# Side-chain changes in a minibinder for an NlpC/P60 family protein

The target was an NlpC/P60 family protein from Coprobacillaceae.

Target sequence: MNVENFISKILTYEKLPTIYKLGKFMNSYQIGKTGKKYLQCDCSGLIKGTLWGYPQNGKYGNIYPDVNANTIMTNYCYNKSSDFNNIAKGEFVWMNGHIGVYIGNGNVCECSPKWENGIQITNLKARKWAKHGYSKWLDYSSNTNTNTNKTWDIEAIAK

Starting binder sequence: MDEEVTAEDHAEMLVDSLTDPASGRRGRRDPDEVLRVIEAFRRIMPDAPEVGDAALRRYRRLLRQ

Modelled complex:
């Protein structure tokens, strides 16, 4: 998947009401006390659910394997490093049992039980991440989607 | 078997997050900003146009009170 499209999709999920649930990948929701619907996701589920196309038109068990955070970093990332001075947009950040996505500007998008709203943008320095690496599932080459900023929303919209 | 998230469920969650004071907003959002976010969502999620359509209908209904 193109890295800019992947990040754009992840950012749409971060805008939703979300809750951490082990084994979920945005494929279901639960209802809170006020009747509010919360999209269910876990740390690796944020990555896998996005790649599978959830919550809409998702295809579980397709090209992308159903693997946990540790397996993703170990087997499906490359150019791995513990030096966070040279991290690129769209790399995964990992610590034992947890994974997130570096979205640039010192920010990570991750899903965690640490807070009530499961999917959040956090500062890269807010956790002691052990490694980062490029994903074998993402295309980091330059493409036309480098123009994903807000200015294209207004000028490019057909009514 | 997990329940699928319907397009209406997805749209409800999106509009709720953009309009609910308890979702981290301070004061009222500019309606033009909310509409721009919903329209950007439609471009990002082209495989599910029914979600953006439902979100626009829901938000315009809220504006009419």
């Amino acid at each position: 998947m193109n890295v800019e499209n992947f990040i754009s999709k992840i950012l749409t999920y971060e805008k939703l009401p979300t809750i951490y649930k082990l084994g979920k990948f945005m494929n279901s929701y639960q209802i809170g006390k006020t009747g509010k619907k919360y999209l269910q996701c876990d740390c690796s589920g944020l990555i896998k659910g996005t790649l599978w196309g959830y919550p809409q038109n998702g295809k579980y068990g397709n090209i992308y394997p159903d693997v946990n955070a540790n397996t993703i970093m170990t087997n499906y990332c490359y150019n791995k490093s513990s030096d966070f001075n040279n991290i690129a947009k769209g790399e995964f950040v990992w610590m034992n049992g947890h994974i997130g996505v570096y979205i640039g500007n010192g920010n990570v998008c991750e899903c965690s039980p640490k807070w009530e709203n499961g999917i959040q943008i956090t500062n890269l320095k807010a956790r002691k991440w052990a490694k980062h690496g490029y994903s074998k599932w993402l295309d980091y080459s330059s493409n036309t989607n480098t123009n994903t900023n807000k200015t294209w929303d207004i000028e490019a919209i057909a009514k | 078997m997990d329940e699928e998230v319907t397009a209406e469920d997805h749209a409800e969650m999106l509009v709720d997050s953009l309009t609910d004071p308890a979702s981290g907003r301070r004061g009222r959002r500019d309606p033009d900003e909310v509409l721009r976010v919903i329209e950007a969502f439609r471009r990002i999620m082209p495989d599910a146009p029914e979600v953006g359509d439902a979100a626009l209908r829901r938000y315009r209904r809220l504006l009419r009170q």

Every structure and every effect on binding described here came from a computer prediction of the interface, and none was measured.

## The binder's N-terminal loop and first helix

The double mutant V5I/L14Y was worth a look, because it was predicted to impair binding. In the binder's N-terminal loop, Val5 had rested against target Ser28, Tyr29 and Pro55. The larger Ile5 traded Pro55 and a backbone hydrogen bond to target Gln56 for target Asn27 and Tyr54. In the first helix, Tyr14 touched target Leu16 as Leu14 had. Neither mutation could be blamed alone, and the starting design remained the running best.

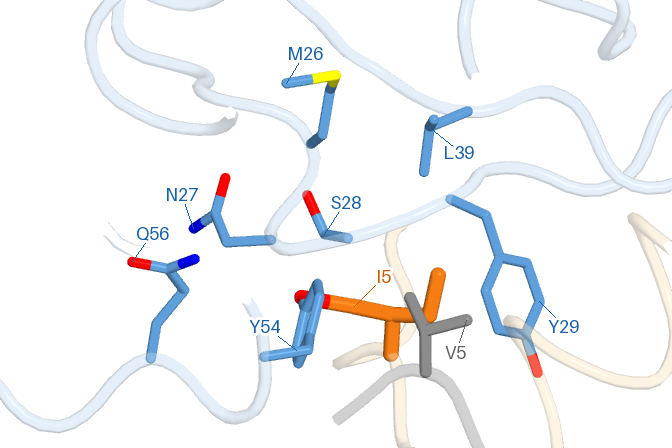
V5I near target Asn27, Ser28 and Tyr29, with the old side chain gray, the new one orange and target residues blue. Dashes in these pictures mark polar contacts in a single prediction; the text follows the consensus of the predictions, so the two can differ.

For the L14I variant, the predicted affinity declined. Binder Leu14 had packed against target Leu16, whereas isoleucine only grazed it, and the binder shifted, losing its backbone hydrogen bonds from Val5 and Thr6 to target Gln56. The two side chains are similarly hydrophobic, so shape probably mattered. Leu14 stayed.

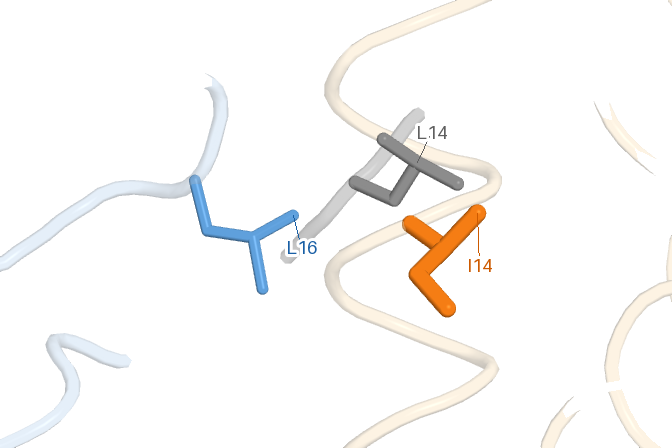
L14I beside target Leu16.

Relative to the running best, A7N/E12Y/R43A greatly weakened the modelled association. Binder Ala7 in the first helix and Arg43 in the second had made only glancing contacts, but Glu12 had formed a salt bridge with target Lys37. Neutral tyrosine cannot replace that charge, making it a plausible cause. The mutant could not be placed reliably on the target, and all three mutations were dropped.

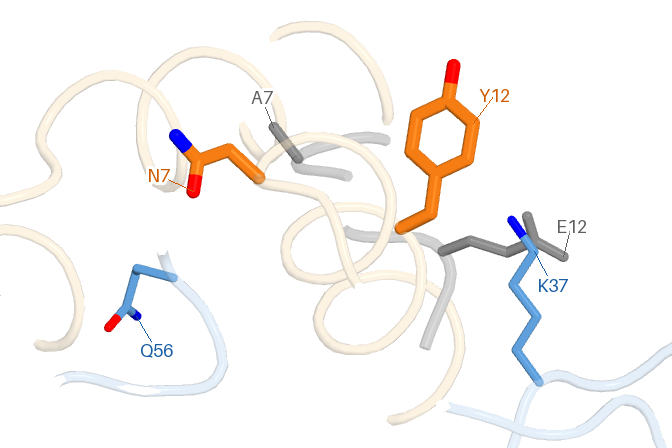
E12Y and A7N with target Lys37 and Gln56.

M13Y sharply weakened predicted binding. Met13, in the binder's first helix, had nestled among target Pro17, Lys37 and Leu39, and with tyrosine there was no dependable model of the complex. A rigid aromatic ring may have been too bulky for a space that flexible methionine could fit. Met13 was retained.

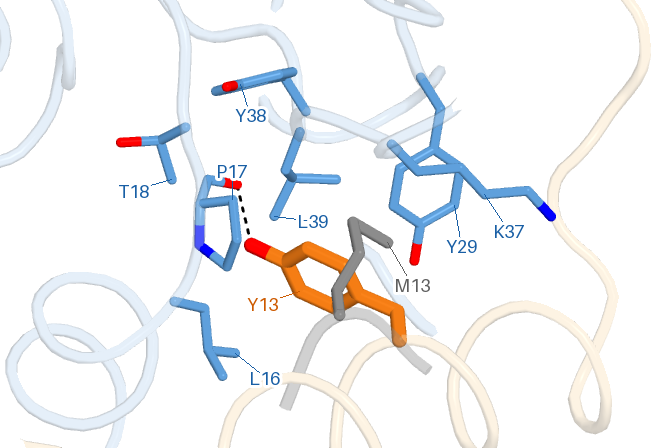
M13Y among target Pro17, Lys37 and Leu39.

## The second helix and the target's C-terminal helix

V37M deserved a look, because it was predicted to improve binding. Val37, in the binder's second helix, had no consistent target contact, while methionine reached target Ile154, Glu155 and Ala158. Binder Ala40 also settled against target Ile154. The longer nonpolar chain apparently bridged a gap between the helices, outweighing losses such as the contact of binder Ile44 with target Lys9. This mutant became the running best.

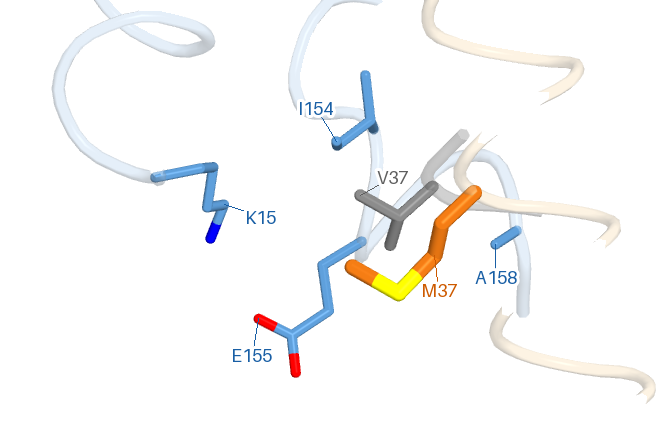
V37M with target Ile154, Glu155 and Ala158.

For the M37T variant, the computed affinity fell. Threonine touched target Trp152 in place of methionine's partners, and neighbouring binder Arg36 lost its hold on target Ala158. Like the original valine, threonine is short and branches near the backbone, supporting the inference that this position needed reach. Met37 was kept.

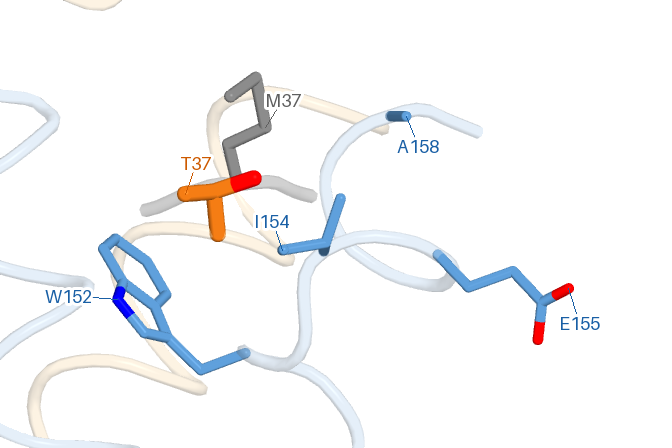
M37T with target Trp152, Ile154, Glu155 and Ala158.

## The N-terminal strand and the helical faces

Relative to the running best, D2S/E3G/H10F strengthened the predicted association. In the binder's first helix, Phe10 kept histidine's contacts with target Leu16, Pro55 and Gln56 and added Tyr13, a largely nonpolar setting suited to a phenyl ring. In the binder's strand, Ser2 gave up aspartate's salt bridge to target Lys24 and hydrogen bond to Gln40. Gly3 lost side-chain packing against target Tyr29 but preserved their backbone pairing, and binder Met1 gained a backbone hydrogen bond with target Ile31. The credit could not be divided, and all three mutations were carried forward.

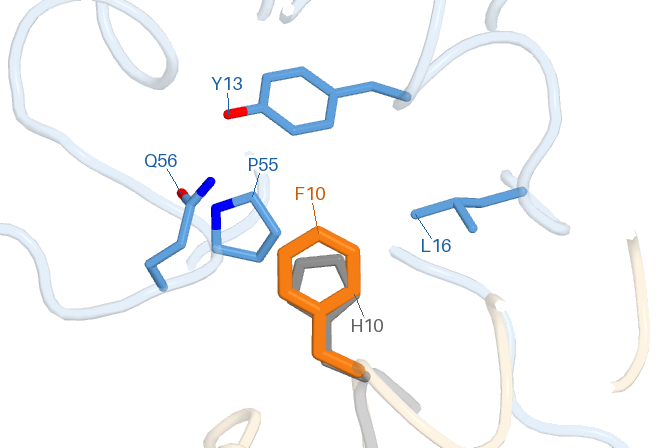
H10F among target Tyr13, Leu16, Pro55 and Gln56.

M13K severely weakened modelled binding. No trustworthy arrangement emerged to show what replaced the packing of binder Met13 against target Pro17, Lys37 and Leu39. Lysine is also long and flexible, but it would bring a positive charge into a mostly nonpolar site beside target Lys37, which probably explained the loss. The mutation was discarded.

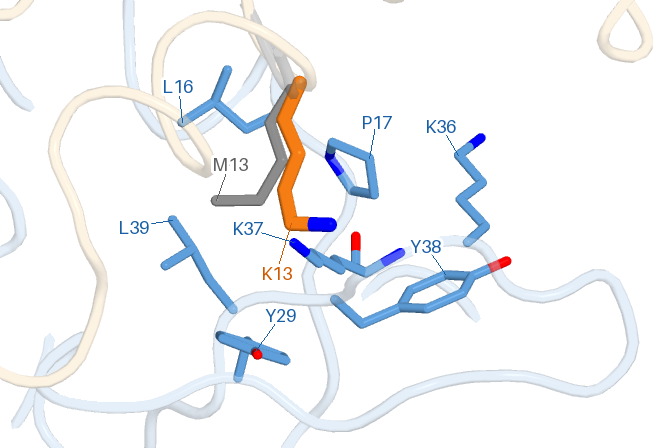
M13K laid onto the earlier design's pose, near target Pro17, Lys37 and Leu39.

R36H merited a look, because it left predicted binding about the same. Arg36, in the binder's second helix, had packed against target Ala158 and hydrogen-bonded to its backbone. Histidine kept only the packing, while binder Met37 regained a contact with target Ile154 that the running best lacked. The hydrogen bond seemed either dispensable or compensated for, and Arg36 stayed.

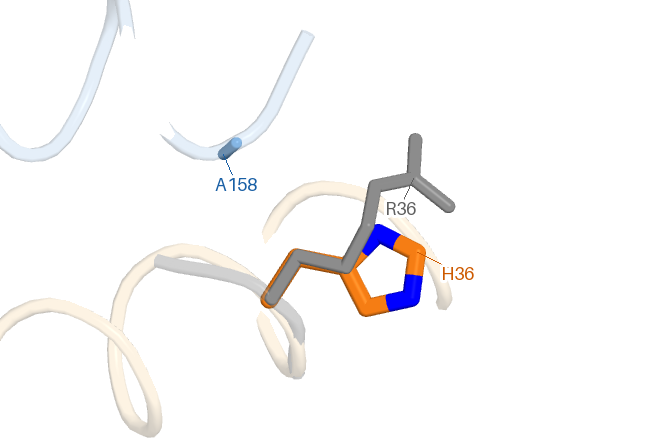
R36H beside target Ala158.

For the S2Q/V5S/A40I variant, the expected affinity declined. Binder Gln2 hydrogen-bonded to target Gln40, where serine had made little contact, and Ile40 added target Ala158 to alanine's partners, Ile154 and Ile157. In the binder's loop, Ser5 hydrogen-bonded to target Asn27 and Ser28 but lost valine's packing against Tyr29. New polar bonds may not have repaid that nonpolar contact, though no mutation was isolated. None was kept.

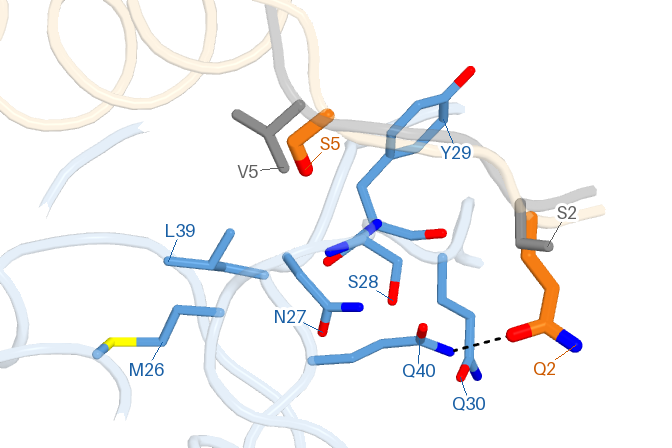
V5S and S2Q with target Asn27, Ser28, Tyr29 and Gln40.

Relative to the running best, M13Q/R43M/M45F greatly weakened the computed association. Glutamine put a polar amide at the binder's nonpolar position 13. Binder Met45, in the loop after the second helix, had lain against target Lys9, Thr12 and Tyr13, where a stiff ring might not fit, while Arg43 had only brushed target Ile157. The new complex was too uncertain to distinguish these possibilities, and the mutant was set aside.

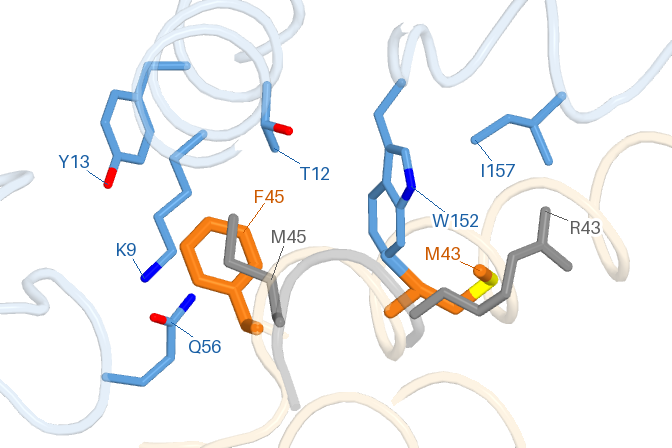
M45F and R43M with target Lys9, Thr12, Tyr13 and Ile157.

A40L/D47F was predicted to weaken binding markedly. Binder Ala40 had sat close against target Ile154 and Ile157, possibly leaving little room for leucine. Asp47, in the following loop, had hydrogen-bonded to target Tyr60, which a phenyl ring cannot do in the same way. With no reliable placement of the mutant, either explanation remained possible, and neither mutation was adopted.

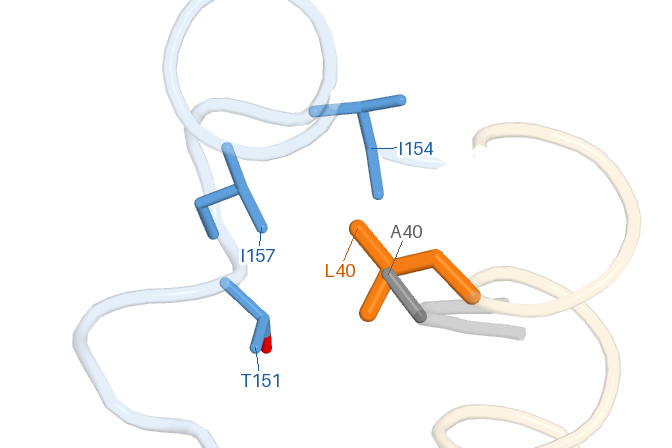
A40L near target Thr151, Ile154 and Ile157.

## The loop between the first two helices, and its flanks

F10Y/R25N/R29K was worth examining, because it strongly impaired predicted binding. In the binder's loop, Arg29 had formed a salt bridge with target Glu155 that lysine did not maintain despite its matching charge. Position 25 had no lasting contact before or after. Binder Tyr10 lost phenylalanine's contact with target Tyr13, perhaps because of its added hydroxyl, and binder Arg36 and Met37 both left target Ala158. The causes could not be separated, and the running best stood.

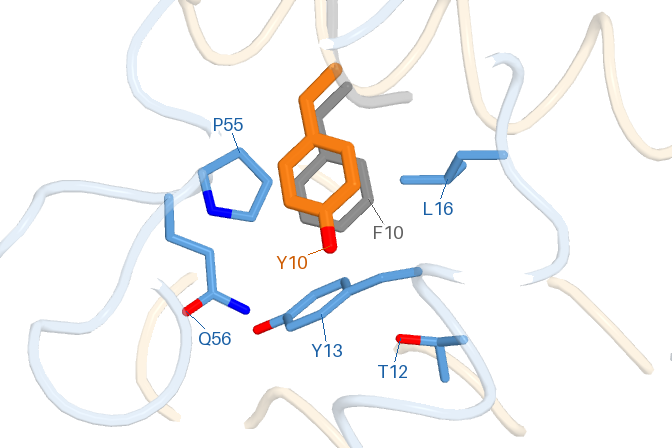
F10Y with target Tyr13, Leu16, Pro55 and Gln56.

For the R29E/I44L variant, the modelled affinity dropped steeply. Reversing the charge at binder position 29 removed the salt bridge to target Glu155. In the second helix, Leu44 touched target Lys9 as well as isoleucine's partner Ser8, and the binder as a whole shifted. Losing the salt bridge in both mutants of Arg29 suggested that it mattered, although it was never changed alone. Arg29 and Ile44 remained.

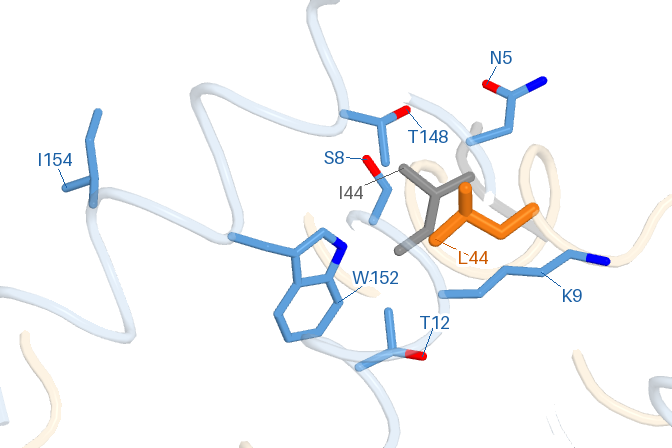
I44L near target Ser8, Lys9 and Thr12.

## The surface around target Leu39

Relative to the running best, M13V/L18V strengthened the predicted association. In the binder's first helix, Val13 kept methionine's contacts with target Pro17, Lys37 and Leu39 and added Leu16. Val18, like leucine, only skimmed target Ile154. Binder Ala7 and Phe10 gained contact with target Tyr54, as Phe10 left target Pro55 and Gln56. A compact nonpolar residue at position 13 may have let the helix seat better, consistent with the poor results for tyrosine, lysine and glutamine, but L18V could have contributed. Both were carried forward.

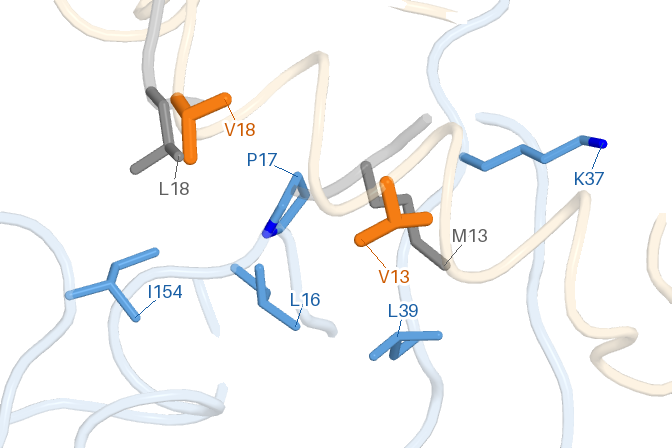
M13V and L18V with target Leu16, Pro17, Lys37, Leu39 and Ile154.

V5L weakened predicted binding. Binder Val5 had packed against target Asn27, Ser28, Tyr29 and Leu39. Leucine kept the backbone hydrogen bond to Asn27 but exchanged packing there for target Pro55. So modest a swap did not clearly explain the decline, and Val5 stayed.

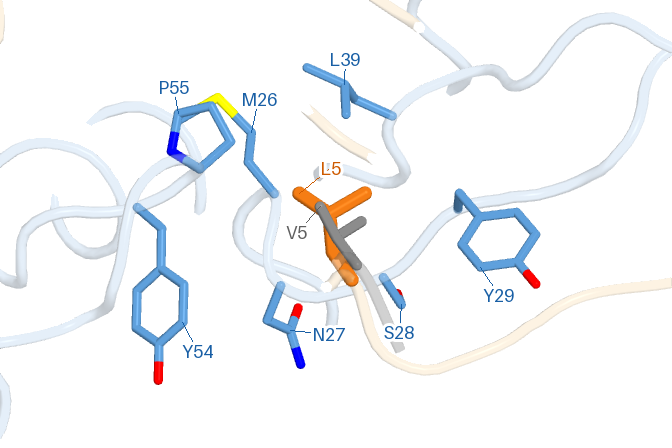
V5L with target Asn27, Ser28, Tyr29, Leu39 and Pro55.

## The whole interface

The best design overall carried D2S, E3G, H10F, M13V, L18V and V37M. Its interface was modelled with confidence, and it was predicted to bind far better than the starting design.

Final binder sequence: MSGEVTAEDFAEVLVDSVTDPASGRRGRRDPDEVLRMIEAFRRIMPDAPEVGDAALRRYRRLLRQ

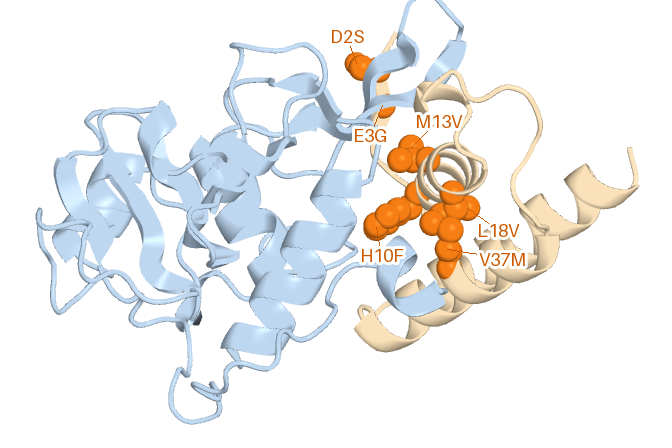
The final complex, with the target pale blue, the binder pale orange and side chains that differ from the start as orange spheres.

The predictions favored a nonpolar face on the binder's first helix: Phe10 against target Tyr13, Leu16 and Tyr54, compact Val13 against target Leu16, Pro17, Lys37 and Leu39, and Leu14 against target Leu16. Beside it, the binder's N-terminal backbone paired with target Asn27, Tyr29 and Ile31, with valine preferred at position 5. On the second helix they favored a long nonpolar residue at 37, the only gain traced to a single mutation, alongside small Ala40. Binder Phe41, Ile44 and Met45 covered the target's N-terminal helix. Complementary charges completed the interface, with binder Asp9 and Glu12 facing target Lys37, and binder Arg29 facing target Glu155.

The predictions most clearly disfavored a bulky ring or positive charge at binder position 13, a short branched residue at 37, isoleucine at 14 and leucine at 5. Less directly, because the evidence came from combined mutations, they argued against enlarging binder Ala40, adding a hydroxyl to Phe10, or giving up the salt bridges of Glu12 and Arg29.